Substitutions in a minibinder for gamma-D-glutamyl-L-diamino acid endopeptidase 1

The target is gamma-D-glutamyl-L-diamino acid endopeptidase 1 from Bacillaceae: MKIYARTGDSLWYYSQIFSLPLQLVFDANNSVTPTKLQTGMIVEIPCYKLDHYQLKEGDTLWGISRSFQMPLDRLILVNQSVNPIKLSVGDCILIPTRLSELHSSNNPITK

The starting binder, our first template, is: MSVAEMLKYLLEYLEATDKPEEVFFLALELINEDPELYYQDPSFVGEFSQVFDEAETEEELSESLSRKLNEKLEEQQ

Modelled complex:
């Protein structure tokens, strides 16, 4: 899954937001990522798929992030092509879902 | 614009909006248009994002956002 780097973000920050081991994020970006992450650079986020979600009456991005038990900024980072202030009922957004085959872990992958 | 001016603007928006999460989107947009806002306070985005993850209700969210923005504004003195 690909996102675009924002001013000041780091691969460490993305590892926290996507609940991934830092080394896994480094390995996914090692061959193309300079030592300092530049704004607008493509960042690979491993072990995620994107599903479509159609906005319903009463939905807010914050409310959706709580419902799916993920950080709000994870949801924002995967929806960078959408203007969040102009979203309306019936519009589609992307929901990031952790791929379950990555680990058999006692800890949830969600958040 | 200055970090203090951004924080005052965000506080005013928060008081007027019925959708507190818009304050975070607005902050991200302002930083994108003027990256100096990030470099003046690099921890702001992470700290601000965490408020949204810890709040349980919209009322609690609005109160915590106001508190965080005022704390950051006082640091600009």
């Amino acid at each position: 899954m690909k996102i675009y780097a924002r001013t000041g973000d780091s691969l460490w920050y993305y590892s926290q937001i996507f609940s991934l081991p830092l080394q896994l994020v480094f390995d996914a970006n090692n061959s193309v990522t300079p030592t300092k992450l530049q704004t607008g650079m493509i960042v690979e986020i491993p072990c995620y798929k994107l599903d479509h979600y159609q906005l319903k009456e009463g939905d807010t991005l914050w409310g959706i992030s709580r419902s799916f038990q993920m950080p709000l900024d994870r949801l924002i980072l995967v929806n960078q092509s959408v203007n969040p202030i102009k979203l309306s009922v019936g519009d589609c957004i992307l929901i990031p879902t952790r791929l379950s085959e990555l680990h058999s872990s006692n800890n949830p992958i969600t958040k | 614009m200055s970090v203090a001016e951004m924080l005052k603007y965000l506080l005013e928006y928060l008081e007027a909006t019925d959708k507190p999460e818009e304050v975070f989107f607005l902050a991200l947009e302002l930083i994108n248009e003027d990256p100096e806002l990030y470099y003046q306070d690099p921890s702001f985005v992470g700290e601000f994002s965490q408020v949204f993850d810890e709040a349980e209700t919209e009322e609690e969210l609005s109160e915590s956002l106001s508190r965080k923005l005022n704390e950051k504004l006082e640091e600009q003195q």

All structures and binding effects here are computed estimates that only experiments could confirm.

1. Problem: Is a binder with leucine in place of both Phe24 and Phe52, and glutamine in place of Glu58, better, worse or unchanged? Solution: Far worse, by prediction, so the template stays. Its Phe24 rests against target Asp73 and Ile76, Phe52 against target Trp62 and Leu72, and Glu58 against Trp62. The candidate cannot be placed reliably on the target. Losing two aromatic rings may leave gaps, though no single substitution can be blamed.

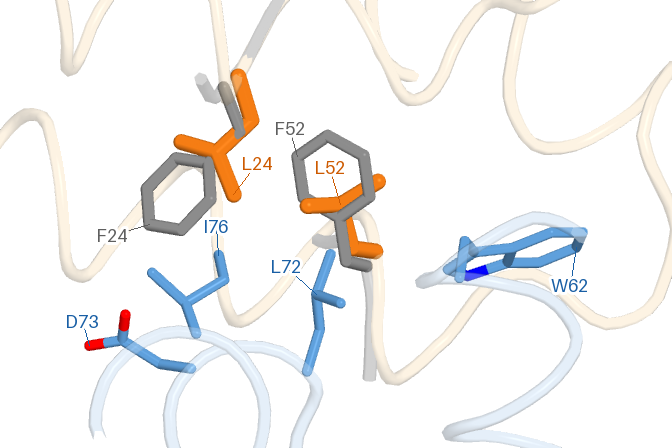
Leucine in place of binder Phe24 and Phe52, with old side chains gray, new ones orange, and target Trp62, Leu72, Asp73 and Ile76 blue. Dashes in these pictures mark polar contacts in a single prediction; only those that persist from model to model count as bonds in the text.

2. Problem: Consider isoleucine in place of Glu21, in the binder's second helix. Worth it? Solution: Probably not; binding is predicted to fall sharply. Glu21 lies against target Thr60 and Trp62, and without it no dependable complex emerges. A stiff, branched hydrocarbon may be a poor match for a spot that accommodates glutamate's flexible stem and charged tip. The template keeps Glu21.

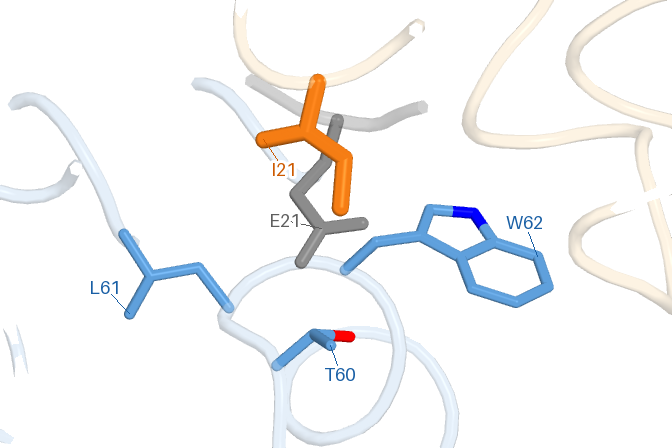
Isoleucine in place of binder Glu21, with target Thr60, Leu61 and Trp62.

3. Problem: Does lysine in place of Phe52, in the binder's fourth helix, weaken or strengthen binding? Solution: It greatly weakens predicted binding, and Phe52 stays. The ring lies against target Trp62 and Leu72, while its backbone hydrogen-bonds to Trp62. The candidate's position on the target is uncertain, but putting a charge between these hydrophobic side chains would plausibly be costly.

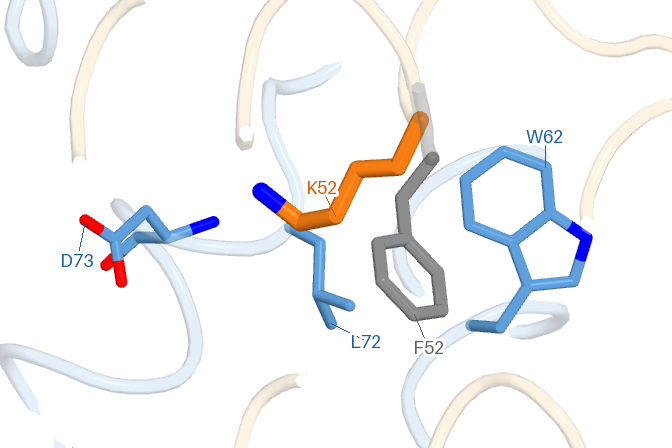
Lysine in place of binder Phe52, with target Trp62, Leu72 and Asp73.

4. Problem: Choose one label for leucine in place of Asp53, aspartate in place of Glu58 and phenylalanine in place of Leu61 in the binder: beneficial, detrimental or neutral. Solution: Strongly detrimental, by prediction. In the template, Asp53 makes a salt bridge and a backbone hydrogen bond with target Arg66, touches target Pro71 and hydrogen-bonds to the backbone of target Leu72. Binder Glu58 and Leu61 both meet target Trp62. The candidate finds no clear placement and is dropped. Leucine cannot reproduce aspartate's polar side-chain bonds, but the other substitutions may also matter.

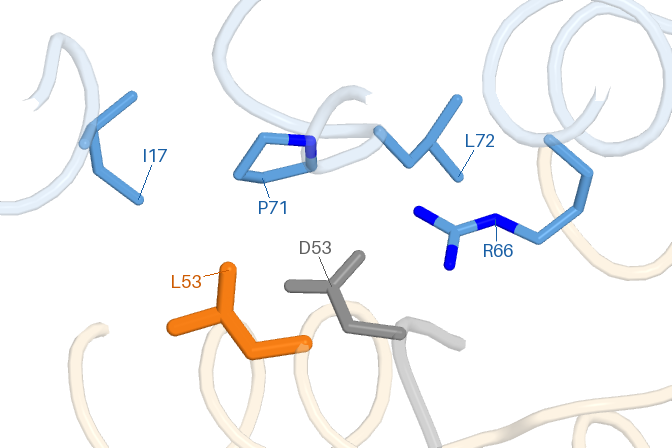
Leucine in place of binder Asp53, with target Arg66, Pro71 and Leu72.

5. Problem: Is leucine in place of Thr57, in a binder loop, worth making? Solution: Probably not; a large loss of binding is predicted. Thr57 only grazes target Trp62, yet the candidate has no trustworthy bound arrangement. So faint a contact does not explain the loss; perhaps the small polar residue helps shape the loop. Thr57 remains.

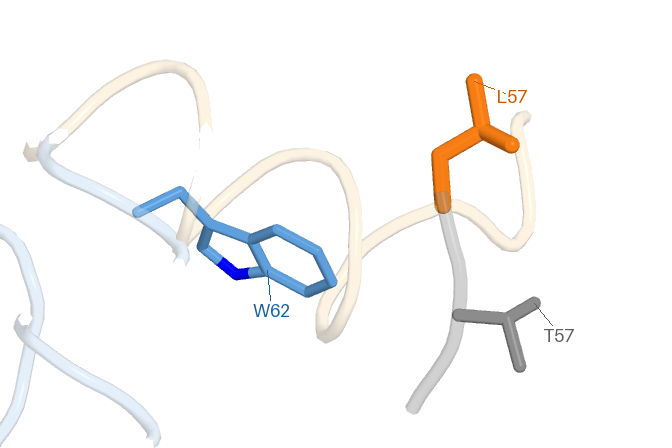
Leucine in place of binder Thr57, overlaid on the template's pose beside target Trp62.

6. Problem: Does the binder gain or lose affinity with isoleucine in place of both Phe24 and Phe25, and methionine in place of Thr57? Solution: It is predicted to lose a great deal, so the template holds. There, Phe24 meets target Asp73 and Ile76, Phe25 meets target Leu61, Ile76 and Pro84, and Thr57 skims target Trp62. The candidate's contacts cannot be read reliably. Positions 24 and 57 both feature in earlier losses, but the three effects are not separable here.

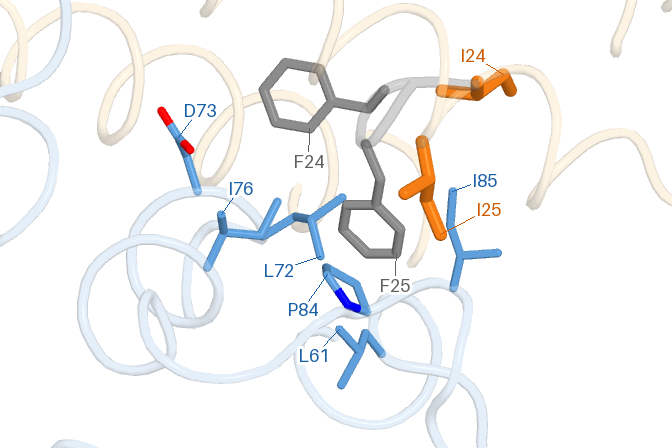
Isoleucine in place of binder Phe24 and Phe25, overlaid on the template's pose near target Leu61, Asp73, Ile76 and Pro84.

7. Problem: Is methionine in place of binder Phe24 beneficial, detrimental or neutral? Solution: Detrimental to predicted binding, and Phe24 stays. Its contacts with target Asp73 and Ile76 give way to an uncertain placement. Since methionine is also hydrophobic, this lone substitution suggests that the ring's flat, rigid shape matters.

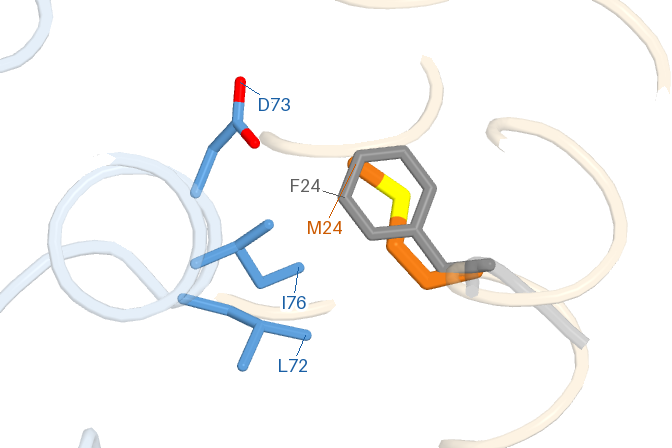
Methionine in place of binder Phe24, with target Leu72, Asp73 and Ile76.

8. Problem: Consider tyrosine in place of Phe24, isoleucine in place of Ala55 and threonine in place of Leu61 for the binder. Worth it? Solution: Probably not; computed binding drops steeply. In the template, Phe24 touches target Asp73 and Ile76, loop residue Ala55 brushes target Trp62 and Arg66, and Leu61 leans on Trp62. The candidate yields no convincing complex and is set aside. An added hydroxyl, a crowded loop or reduced cover for Trp62 could each contribute.

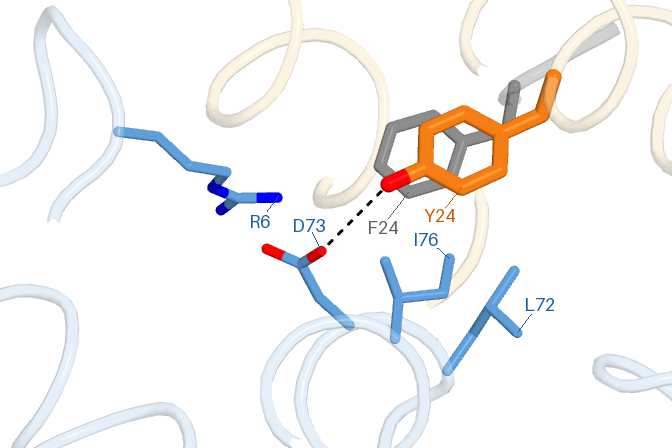
Tyrosine in place of binder Phe24, with target Arg6, Leu72, Asp73 and Ile76.

9. Problem: Does phenylalanine in place of Tyr38, in the binder's third helix, weaken or strengthen binding? Solution: It strengthens predicted binding, and this candidate becomes the template. Tyr38 lies against target Gly8 and hydrogen-bonds to its backbone; Phe38 keeps the packing without the bond. Possibly that bond does not repay the cost of stripping water from the hydroxyl.

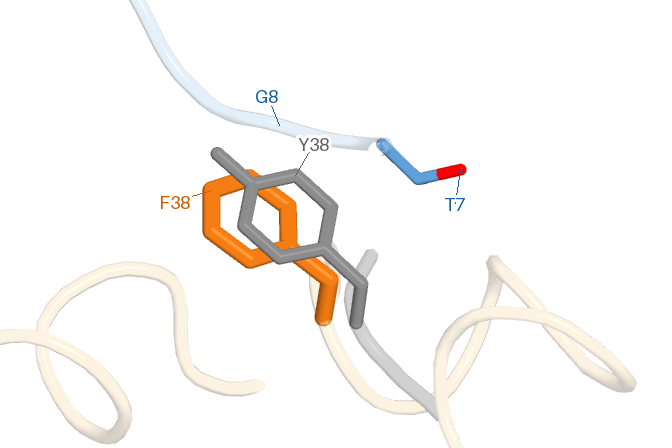
Phenylalanine in place of binder Tyr38, with target Thr7 and Gly8.

10. Problem: Choose a label for asparagine in place of binder Glu12: beneficial, detrimental or neutral. Solution: Neutral, by prediction. Neither side chain makes lasting contact with the target from this spot in the first helix, which probably explains why removing the charge matters little. The template keeps Glu12.

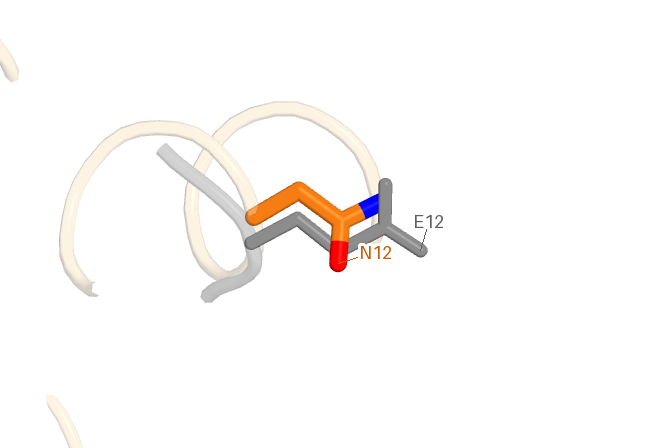
Asparagine in place of binder Glu12, with no target residue near enough to show.

11. Problem: Are alanine in place of Val3, isoleucine in place of Leu11 and alanine in place of Pro20 worthwhile for the binder? Solution: Probably not; much weaker binding is expected, and none is kept. These positions in the first two helices have no steady hold on the target before or after, yet the interface shifts. Binder Glu21 loses target Trp62, binder Leu28 trades target Arg6 for Ile76, and binder Phe24 and Phe38 pick up target Leu72 and Thr7, respectively. The substitutions may alter how the binder's own helices fit together.

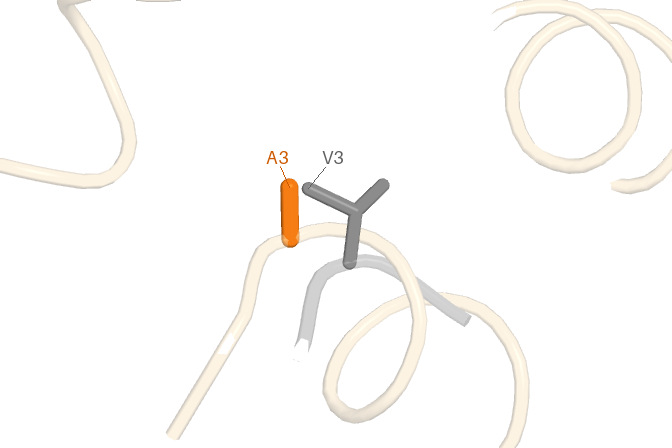
Alanine in place of binder Val3, with no target residue close enough to draw.

12. Problem: Does isoleucine in place of binder Phe25, on its own, weaken or strengthen binding? Solution: It greatly strengthens predicted binding, and Ile25 joins the template. Just before the substitution, Phe25 reaches from the second helix to target Pro84, and Ile25 does the same, so the contacts do not explain the gain. A more compact side chain may sit more comfortably. Candidate 6 includes this same substitution, showing that a losing combination does not condemn all its parts.

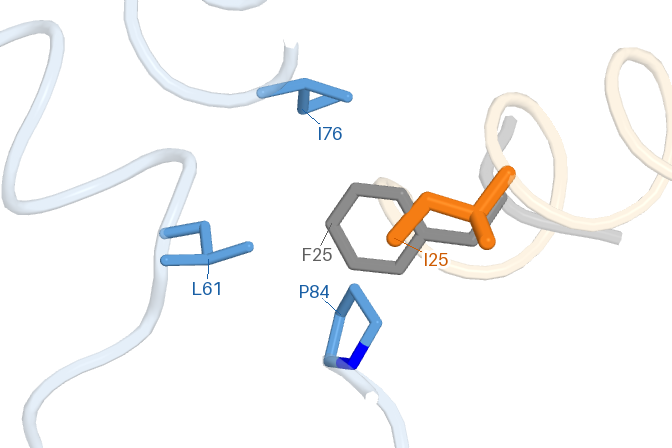
Isoleucine in place of binder Phe25, with target Leu61, Ile76 and Pro84.

13. Problem: Is valine in place of Ser62, in the binder's fifth helix, beneficial, detrimental or neutral? Solution: Neutral for predicted binding. Neither residue engages the target steadily. Binder Glu58 loses touch with target Trp62, which suggests that this contact contributes little. Ser62 stays.

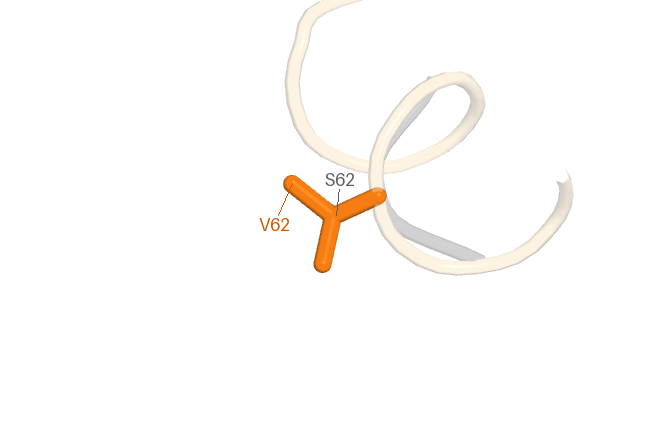
Valine in place of binder Ser62, with no target residue in range.

14. Problem: Consider tryptophan in place of Asp53, in the binder's fourth helix. Worth it? Solution: Probably not; binding is predicted to fall. Trp53 spreads over target Gln69, Met70 and Pro71, and binder Ala55 gains a backbone hydrogen bond to target Arg66. However, position 53 gives up its salt bridge to Arg66 and its hydrogen bonds to Arg66 and target Leu72. The new packing apparently cannot replace those polar links, so Asp53 remains.

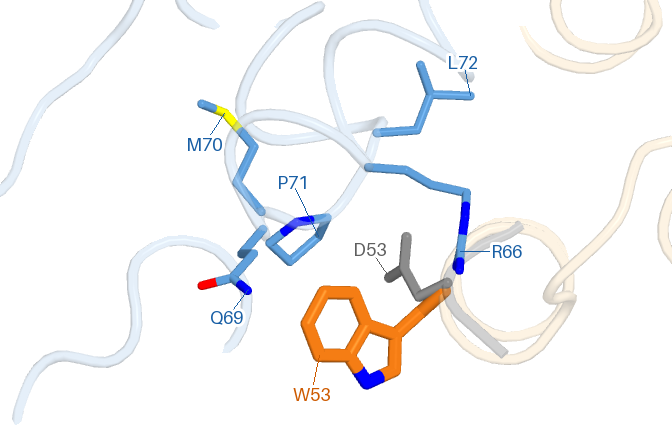
Tryptophan in place of binder Asp53, with target Arg66, Gln69, Met70, Pro71 and Leu72.

15. Problem: Does asparagine in place of binder Gln76 weaken or strengthen binding? Solution: Neither; predicted binding is about steady. The substitution shortens an amide side chain near the end of the fifth helix, where neither version keeps contact with the target. The template is unchanged.

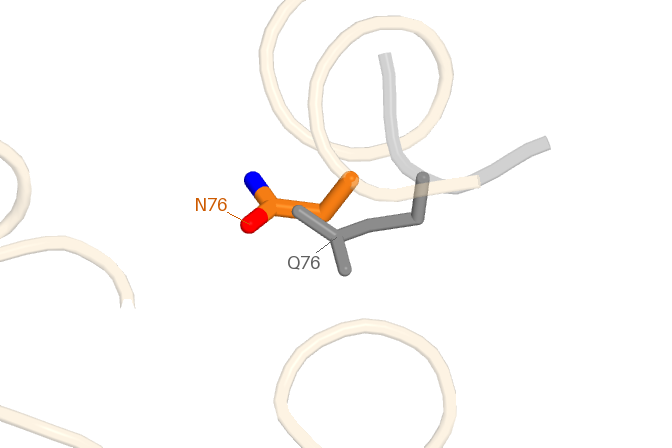
Asparagine in place of binder Gln76, with no target residue nearby.

16. Problem: Choose a label for lysine in place of binder Glu56: beneficial, detrimental or neutral. Solution: Neutral, as computed. Both loop residues only brush target Trp62. Tolerance of a charge reversal suggests that the side chain mostly faces water. Glu56 stays.

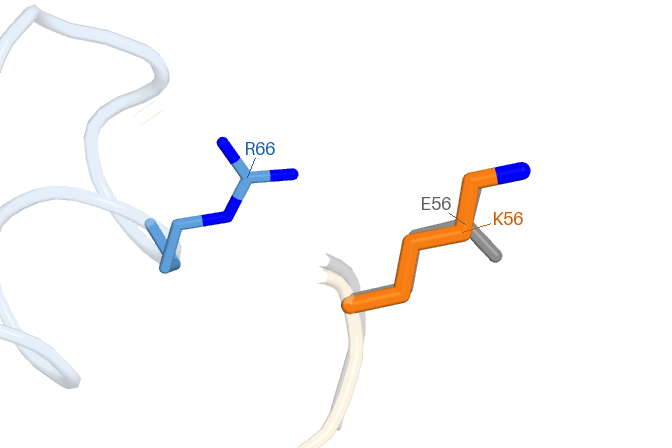
Lysine in place of binder Glu56, with target Arg66.

17. Problem: Consider phenylalanine in place of Gly46, glycine in place of Ser49 and asparagine in place of Gln76 for the binder. Worth it? Solution: Probably, yes. A gain in binding is predicted, and all three enter the template. Gly46, in the fourth helix, hardly reaches target Tyr13, whereas Phe46 settles against target Trp12, Tyr13 and Gln16. Gly49 gives up serine's glancing contacts with target Tyr13, Ile17 and Asp73, and position 76 remains uninvolved. Binder Glu22 and Glu58 lose target Ile85 and Trp62, respectively. The new aromatic packing is a plausible cause, and Asn76 alone is neutral, but the effects of Phe46 and Gly49 cannot be separated.

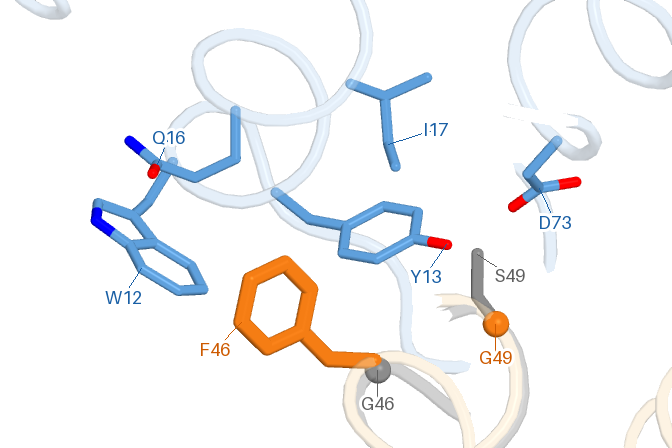
Phenylalanine in place of binder Gly46 and glycine in place of Ser49, with target Trp12, Tyr13, Gln16, Ile17 and Asp73.

18. Problem: Does asparagine in place of Pro35, in the binder's third helix, weaken or strengthen binding? Solution: It weakens modelled binding, and Pro35 stays. Both residues touch target Thr7. Asn35 adds a hydrogen bond to it, but binder Asn32 loses its own, while binder Glu22 regains target Ile85. One bond is thus exchanged for another, and losing proline's rigidity may tip the balance.

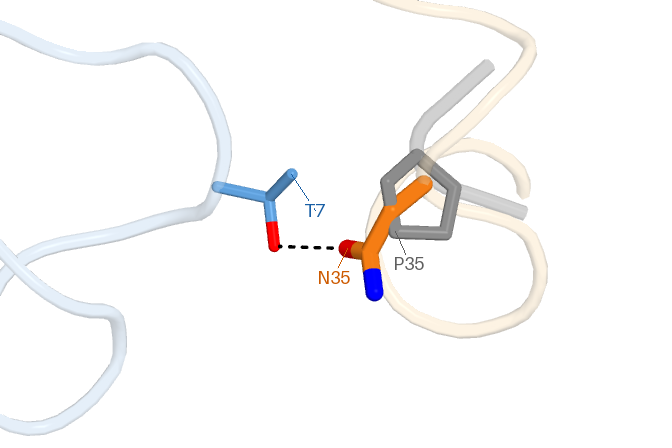
Asparagine in place of binder Pro35, with target Thr7.

19. Problem: Is leucine in place of binder Ile25 beneficial, detrimental or neutral? Solution: Neutral, by prediction, so Ile25 stays. Leu25 keeps the contact with target Pro84 and adds target Ile76, while binder Glu58 returns to target Trp62. The extra contacts bring no clear gain, and either aliphatic side chain seems to suit the site.

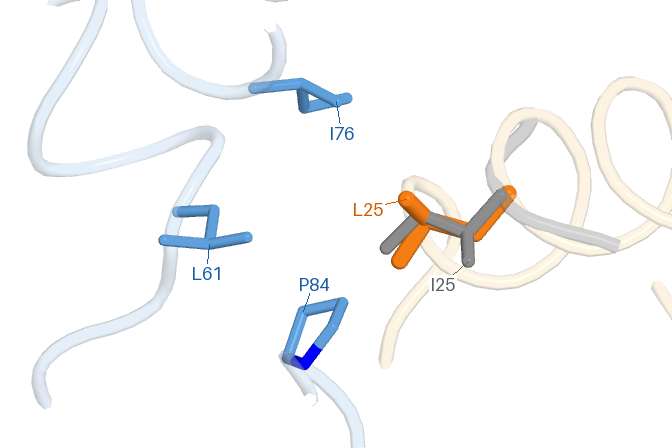
Leucine in place of binder Ile25, with target Leu61, Ile76 and Pro84.

The best design is candidate 17, predicted to bind far better than the start. It carries isoleucine in place of Phe25, phenylalanine in place of both Tyr38 and Gly46, glycine in place of Ser49 and asparagine in place of Gln76.

Its sequence is: MSVAEMLKYLLEYLEATDKPEEVFILALELINEDPELFYQDPSFVFEFGQVFDEAETEEELSESLSRKLNEKLEENQ

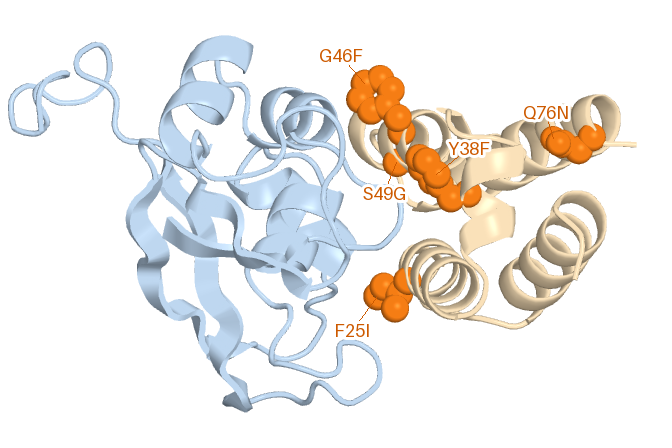
The final complex, with the target pale blue, the binder pale orange and side chains that differ from the start as orange spheres.

Against this target, the predictions favor phenylalanine at binder position 24, beside target Asp73 and Ile76, and at 52, beside target Trp62 and Leu72. They favor aspartate at 53 for its bonds to target Arg66 and Leu72. They also favor glutamate at 21, which in the final complex hydrogen-bonds to the backbone of target Leu61 and touches Trp62 and Leu72.

Around these anchors, they prefer isoleucine or leucine at binder position 25 against target Pro84, phenylalanine at 38 against target Gly8, and binder Pro35 alongside Asn32 at target Thr7. Binder Phe46, tested only together with Gly49, extends the interface to target Trp12, Tyr13 and Gln16.

The predictions discourage removing the rings at binder positions 24 and 52, putting hydrophobic residues in place of Glu21, Asp53 or Thr57, and assuming that residues away from the target are free to change. An added contact or hydrogen bond does not by itself improve predicted binding.